Client: What are the target and the starting design, and how do they sit together?

Consultant: The target is a bacterial CoA-binding domain-containing protein: MIPHNIQEKEIALVGVSEREEKYGYKIFRDLIKHNFNVKGINPRDGVILGRKIYKTLRGLESVPDLVITVVPHQVTERVVDDCKKMGVREIWMQPGSESEAAIKNAEDFGIRVTHNACFMVHYGIW

The starting binder is a nanobody: QVQLVESGGGLVQAGGSLRLSCAASGSISNVILMGWYRQAPGKQRELVAAIILDIVIEYADSVKGRFTLSRDNAKNTVYLQMNSLKPEDTAVYYCNVMSDYDYWGQGTQVTVSS

All structures and outcomes here are computed, not measured. Numbering runs sequentially along each chain, without an antibody scheme.

The binder's Ile32 and Leu33 in CDR1, Tyr37 in the framework and Met98 in CDR3 gather around target Trp126, with Ile32 also reaching Tyr23 and Lys26. In CDR2, Ile52, Leu53 and Val56 meet target Pro95, while Glu58 and framework Leu47 lie against Val121. This design is our initial parent sequence.

Client: What does S99A do? Ser99 in CDR3 hydrogen-bonds through its backbone to target Lys26.

Consultant: It is predicted to be tolerated, ranking about level with the parent sequence, which stays. Alanine keeps the backbone bond, so the hydroxyl seems dispensable.

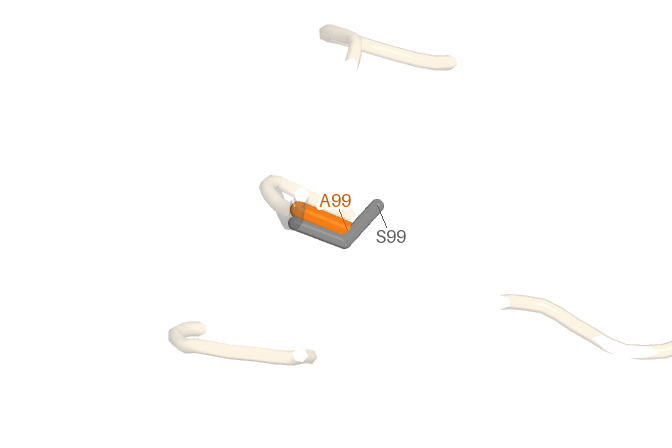
S99A, with the old side chain gray and the new one orange; target residues, blue in close-ups, are too distant to appear. Here and below, any dashes link polar atoms that lie close in one sampled model; the text follows the consensus of the predictions, so the two can differ.

Client: And I52P? Ile52 rests against target Pro95, Cys118 and Val121.

Consultant: That design ranks far lower and has no reliable placement on the target. Proline may distort the CDR2 backbone at this nonpolar patch.

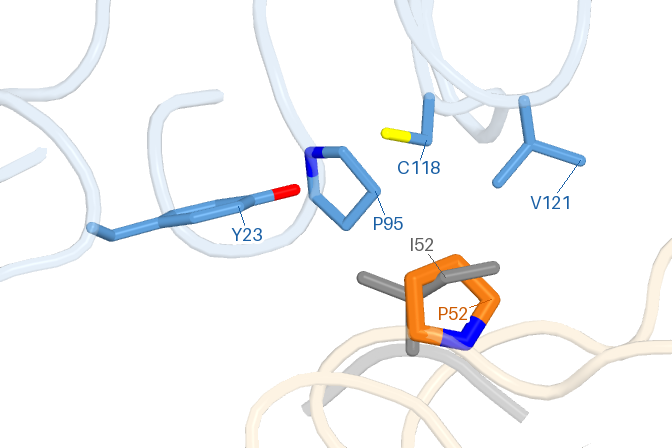
I52P with target Tyr23, Pro95, Cys118 and Val121.

Client: What about L33I with S99G? Leu33 touches target Trp126, and Ser99 has its backbone bond to Lys26.

Consultant: The calculation disfavors the pair, and the binding position becomes uncertain. Isoleucine branches nearer the backbone and glycine loosens a loop; either could be responsible.

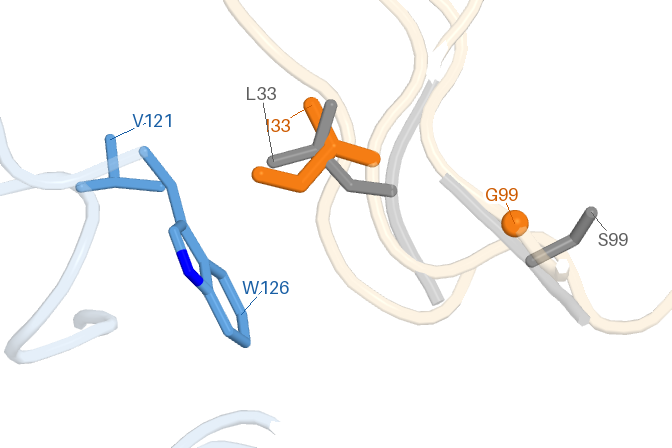
L33I and S99G with target Val121 and Trp126.

Client: How does I52Y fare, replacing the isoleucine against target Pro95, Cys118 and Val121?

Consultant: It is predicted to be highly damaging, and no dependable complex emerges. The aromatic ring is probably too large for this space.

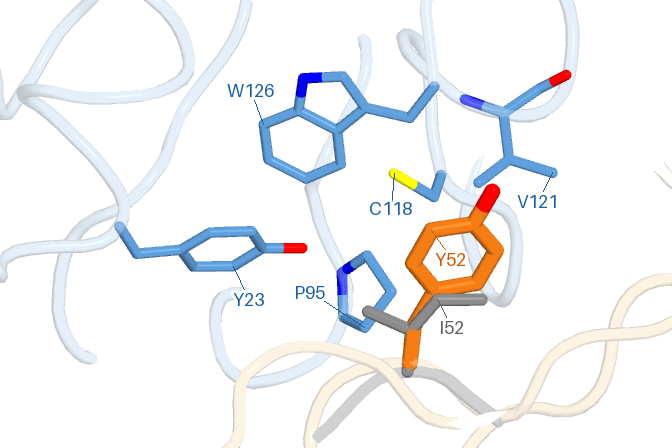
I52Y laid onto the parent pose, with target Tyr23, Pro95, Cys118, Val121 and Trp126.

Client: Suppose we combine I52V and I55R. Ile52 has those same contacts, while Ile55 in CDR2 only grazes target Pro95 and Gly96.

Consultant: This design ranks higher and becomes the parent sequence. Val52 keeps Pro95 and Cys118 but gives up Val121. Arg55 lies against Gly96 and forms a salt bridge with target Glu98. That charge pairing may help, though the two changes cannot be credited separately.

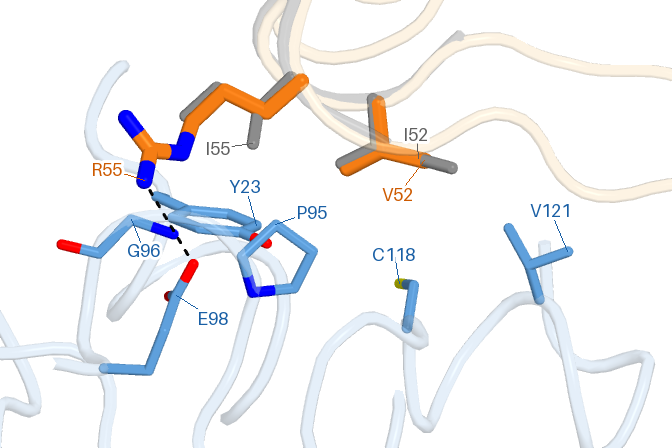
I52V and I55R with target Pro95, Gly96, Glu98, Cys118 and Val121.

Client: What happens with L53E? Leu53 contacts target Tyr23 and Pro95.

Consultant: It ranks lower, so Leu53 stays. Glutamate reaches both residues, but a charge probably pays for shedding water beside these rings without gaining a partner.

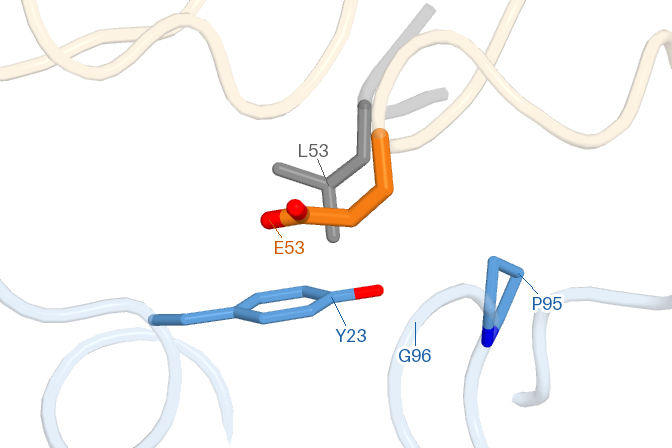
L53E with target Tyr23, Pro95 and Gly96.

Client: And L33I with L53A, where Leu33 meets target Trp126 and Leu53 meets Tyr23 and Pro95?

Consultant: The combination is disfavored. Ile33 still touches Trp126, while Ala53 keeps Pro95 and loses Tyr23. That lost cover is a plausible cost, but L33I appeared in another lower-ranking pair and may contribute.

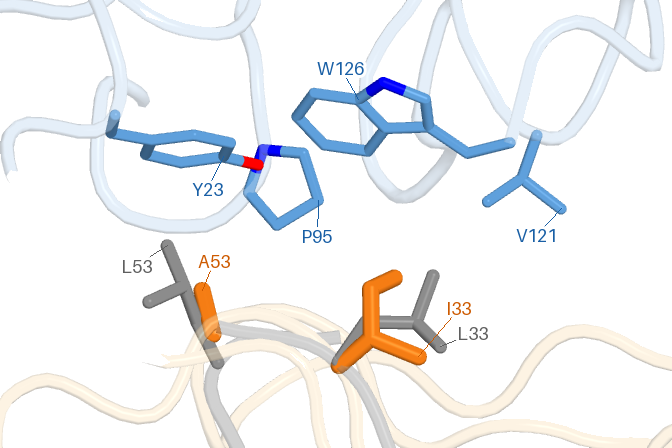
L33I and L53A with target Tyr23, Pro95, Val121 and Trp126.

Client: Take those leucines, one on target Trp126 and one on Tyr23 and Pro95, and make L33S and L53P.

Consultant: The design ranks much lower, with its placement unresolved. Serine offers little nonpolar surface and proline constrains the loop, so both are suspects.

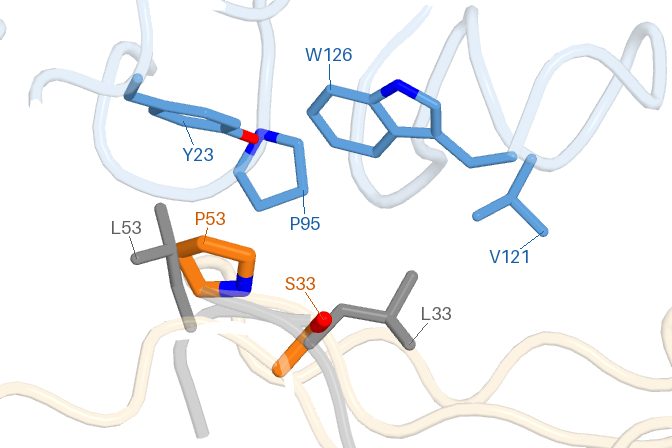
L33S and L53P laid onto the parent pose, with target Tyr23, Pro95, Val121 and Trp126.

Client: What of I32M with V52A? Ile32 touches target Tyr23, Lys26 and Trp126; Val52 touches Pro95 and Cys118.

Consultant: The calculation strongly disfavors them and settles on no clear arrangement. Flexible methionine may fit less snugly, or alanine may leave a gap.

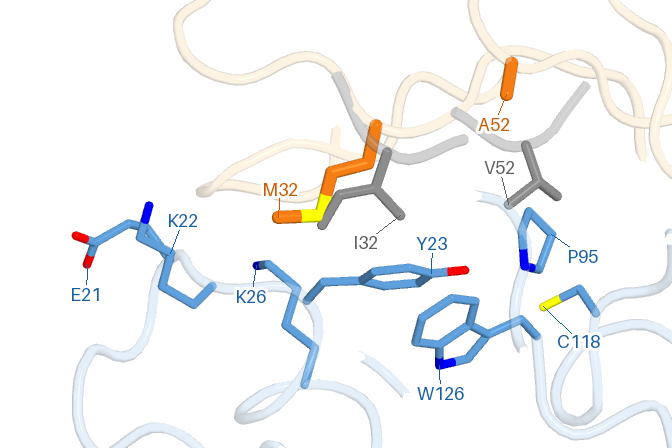
I32M and V52A laid onto the parent pose, with target Tyr23, Lys26, Pro95, Cys118 and Trp126.

Client: How about R55F? Arg55 lies against target Gly96 and pairs with Glu98.

Consultant: It is predicted to be very damaging, leaving no trustworthy pose. Phenylalanine cannot form the salt bridge, but neither could the original isoleucine, so the rigid ring may also suit this spot poorly.

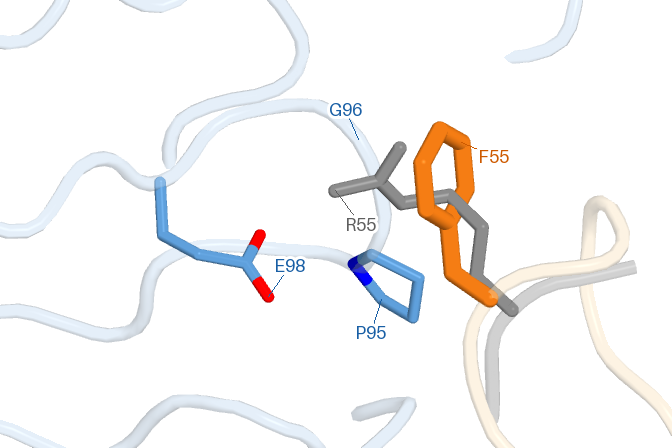
R55F with target Pro95, Gly96 and Glu98.

Client: What do M34E and Y101P do? Neither Met34 in CDR1 nor Tyr101 in CDR3 consistently touches the target.

Consultant: Together they are favored, and this becomes the parent sequence. Neither new residue makes lasting contact either. Binder Asp100 moves near the like-charged target Glu21, and Arg55 loses its salt bridge, so the contacts do not explain the gain. An effect on loop shape is possible.

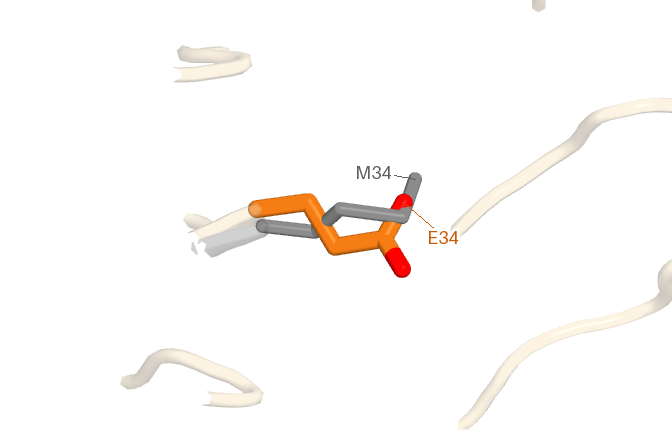
M34E, with no target residue near enough to draw.

Client: And I32L with R55M? Ile32 meets target Tyr23, Lys26 and Trp126, and Arg55 now rests on Pro95 and Gly96.

Consultant: That ranks far below the parent sequence, without a credible docking position. Either the shifted branch at 32 or the missing positive charge at 55 could matter.

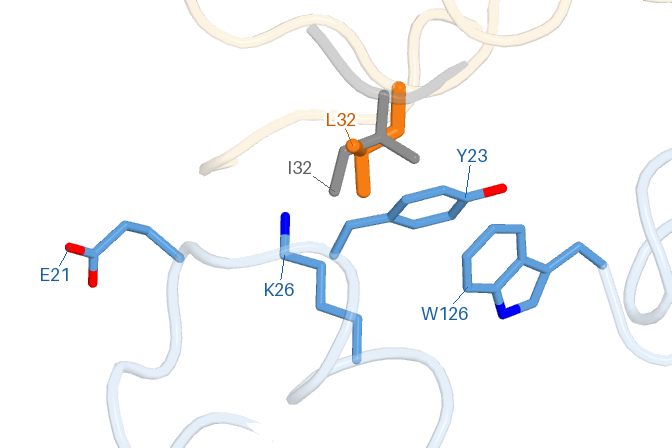
I32L with target Glu21, Tyr23, Lys26 and Trp126.

Client: What about V52T with S99D? Val52 contacts target Cys118, and Ser99 bonds to Lys26 through its backbone.

Consultant: The pair is heavily disfavored, and its pose is uncertain. Threonine brings a hydroxyl to a nonpolar patch, while aspartate adds negative charge beside binder Asp100, already near target Glu21. Either might be costly.

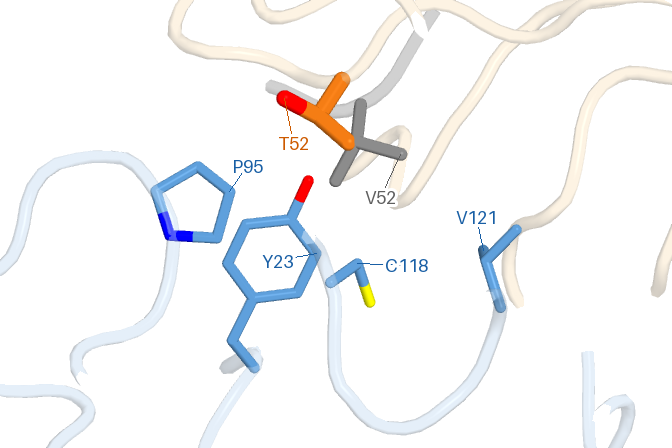
V52T with target Tyr23, Pro95, Cys118 and Val121.

Client: Consider I32L with V56W. Ile32 sits against target Tyr23, Lys26 and Trp126, and Val56 against Pro95 and Asn116.

Consultant: These are predicted to be severely damaging, with no convincing complex. Tryptophan may crowd CDR2, though I32L recurs here and could be enough by itself.

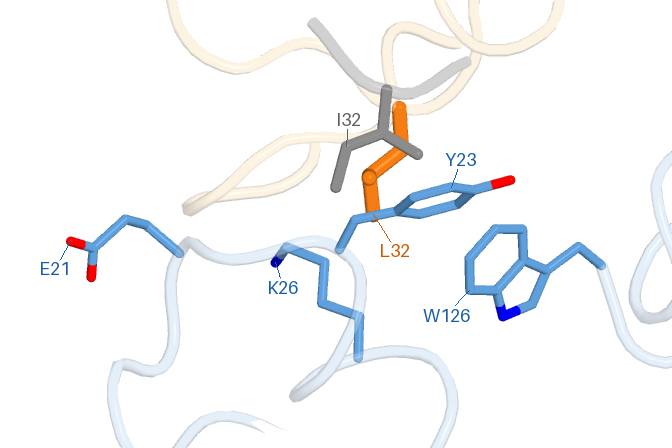
I32L laid onto the parent pose, with target Glu21, Tyr23, Lys26 and Trp126.

Client: And I32T with R55F, giving up isoleucine at target Tyr23, Lys26 and Trp126, and arginine at Pro95 and Gly96?

Consultant: The design ranks far lower and cannot be placed reliably. R55F alone was already very damaging in an earlier parent sequence, so this says little about threonine.

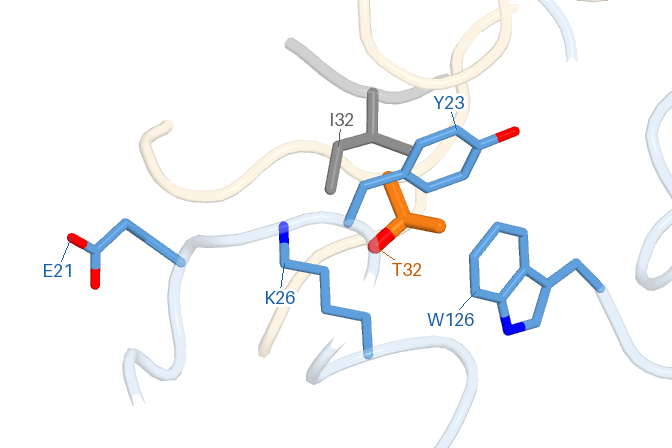
I32T with target Glu21, Tyr23, Lys26 and Trp126.

Client: What does L53I do? In this parent sequence, Leu53 leans on target Tyr23.

Consultant: It is tolerated, ranking about the same, and is not carried forward. Ile53 keeps Tyr23, suggesting that either branched nonpolar shape serves. Arg55 regains its salt bridge to target Glu98 with no evident benefit.

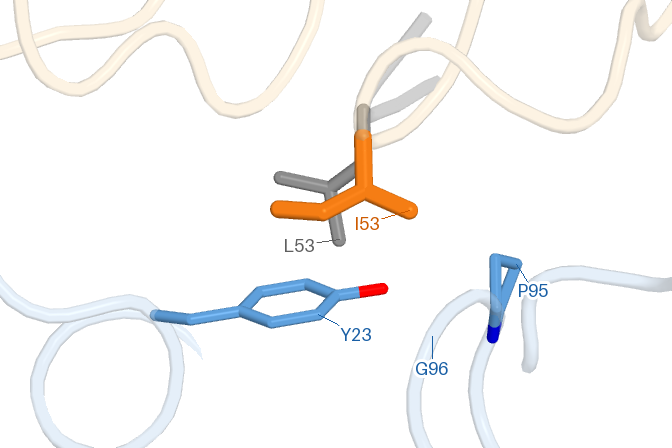
L53I with target Tyr23, Pro95 and Gly96.

Client: How does E58M come out? Glu58 hydrogen-bonds to the backbone of target Cys118 and touches Val121.

Consultant: It is predicted to be advantageous and joins the parent sequence. Met58 gives up the hydrogen bond but lies along target Ala117, Cys118, Val121 and His122. An uncharged, flexible chain probably suits this largely nonpolar surface better than a carboxylate.

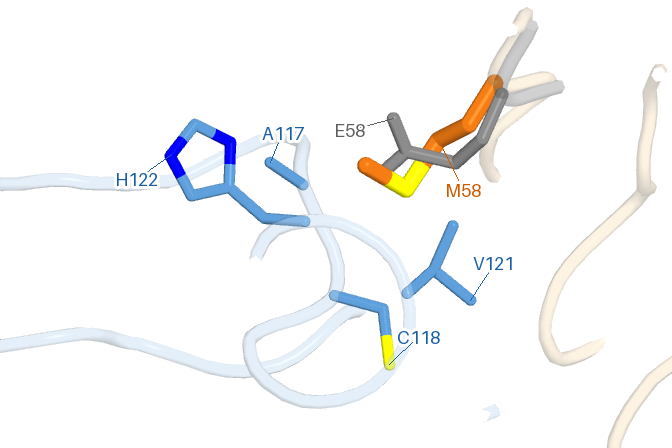
E58M with target Ala117, Cys118, Val121 and His122.

Client: What about L33P with L53I? Leu33 touches target Trp126, and Leu53 touches Tyr23 and Pro95.

Consultant: The calculation strongly disfavors this design and leaves its position unclear. Since L53I alone was tolerated earlier, proline is the likelier cause, perhaps by bending CDR1 and removing cover from Trp126.

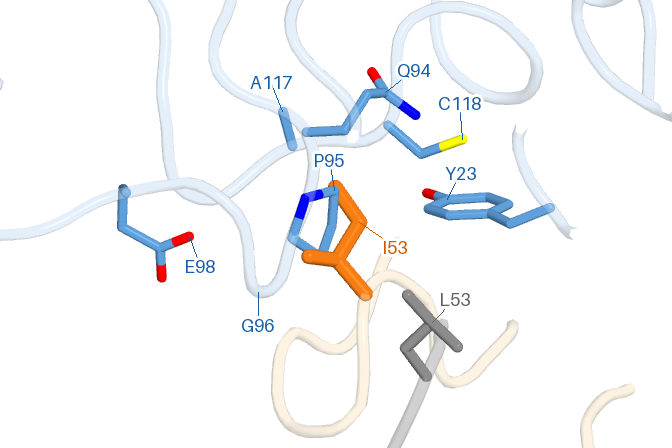
L53I laid onto the parent pose, with target Tyr23, Pro95, Gly96 and Cys118.

Client: And L33N, replacing that leucine against target Trp126?

Consultant: It ranks far lower, so Leu33 stays. Asn33 only brushes target Val121 and Trp126, and a hydrogen bond regained between binder Tyr37 and the Trp126 backbone does not compensate. The tryptophan ring seems to need leucine's nonpolar bulk.

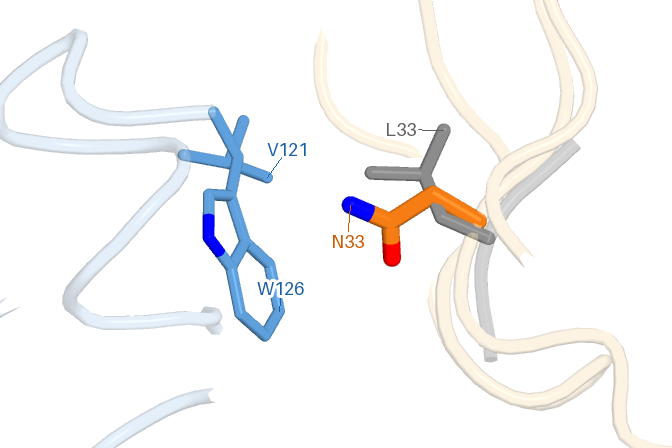
L33N with target Val121 and Trp126.

Client: Which design ranks highest overall?

Consultant: The one carrying M34E, I52V, I55R, E58M and Y101P. It ranks far above the start, with a confidently predicted interface.

Its sequence is: QVQLVESGGGLVQAGGSLRLSCAASGSISNVILEGWYRQAPGKQRELVAAIVLDRVIMYADSVKGRFTLSRDNAKNTVYLQMNSLKPEDTAVYYCNVMSDPDYWGQGTQVTVSS

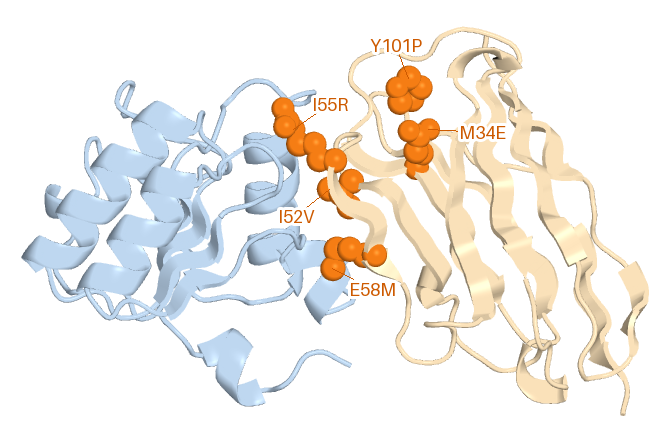
The whole final complex, with the target pale blue, the binder pale orange and the changed side chains as orange spheres.

Client: So what does this target want from a binder?

Consultant: The predictions favor well-fitted nonpolar side chains around target Trp126, Tyr23, Pro95 and Val121. At Trp126, they favor keeping binder Leu33 and Ile32, supported by Tyr37, Leu47 and Met98, although Ile32 was only ever changed alongside another residue.

In CDR2, they favor a compact aliphatic residue at 52, leucine or isoleucine at 53, and methionine at 58 along target Ala117, Cys118, Val121 and His122. Arginine at 55 is favored together with Val52, though its salt bridge comes and goes, and Val56 remains against target Pro95 and Asn116. Binder position 99 reaches target Lys26 through its backbone and accepts serine or alanine. Glu34 and Pro101 are favored as a pair, without direct contact.

The predictions argue against asparagine at 33, proline or tyrosine at 52, glutamate at 53 and phenylalanine at 55, and probably against proline at 33. Across this surface, they tend to favor close nonpolar fit over an extra hydrogen bond.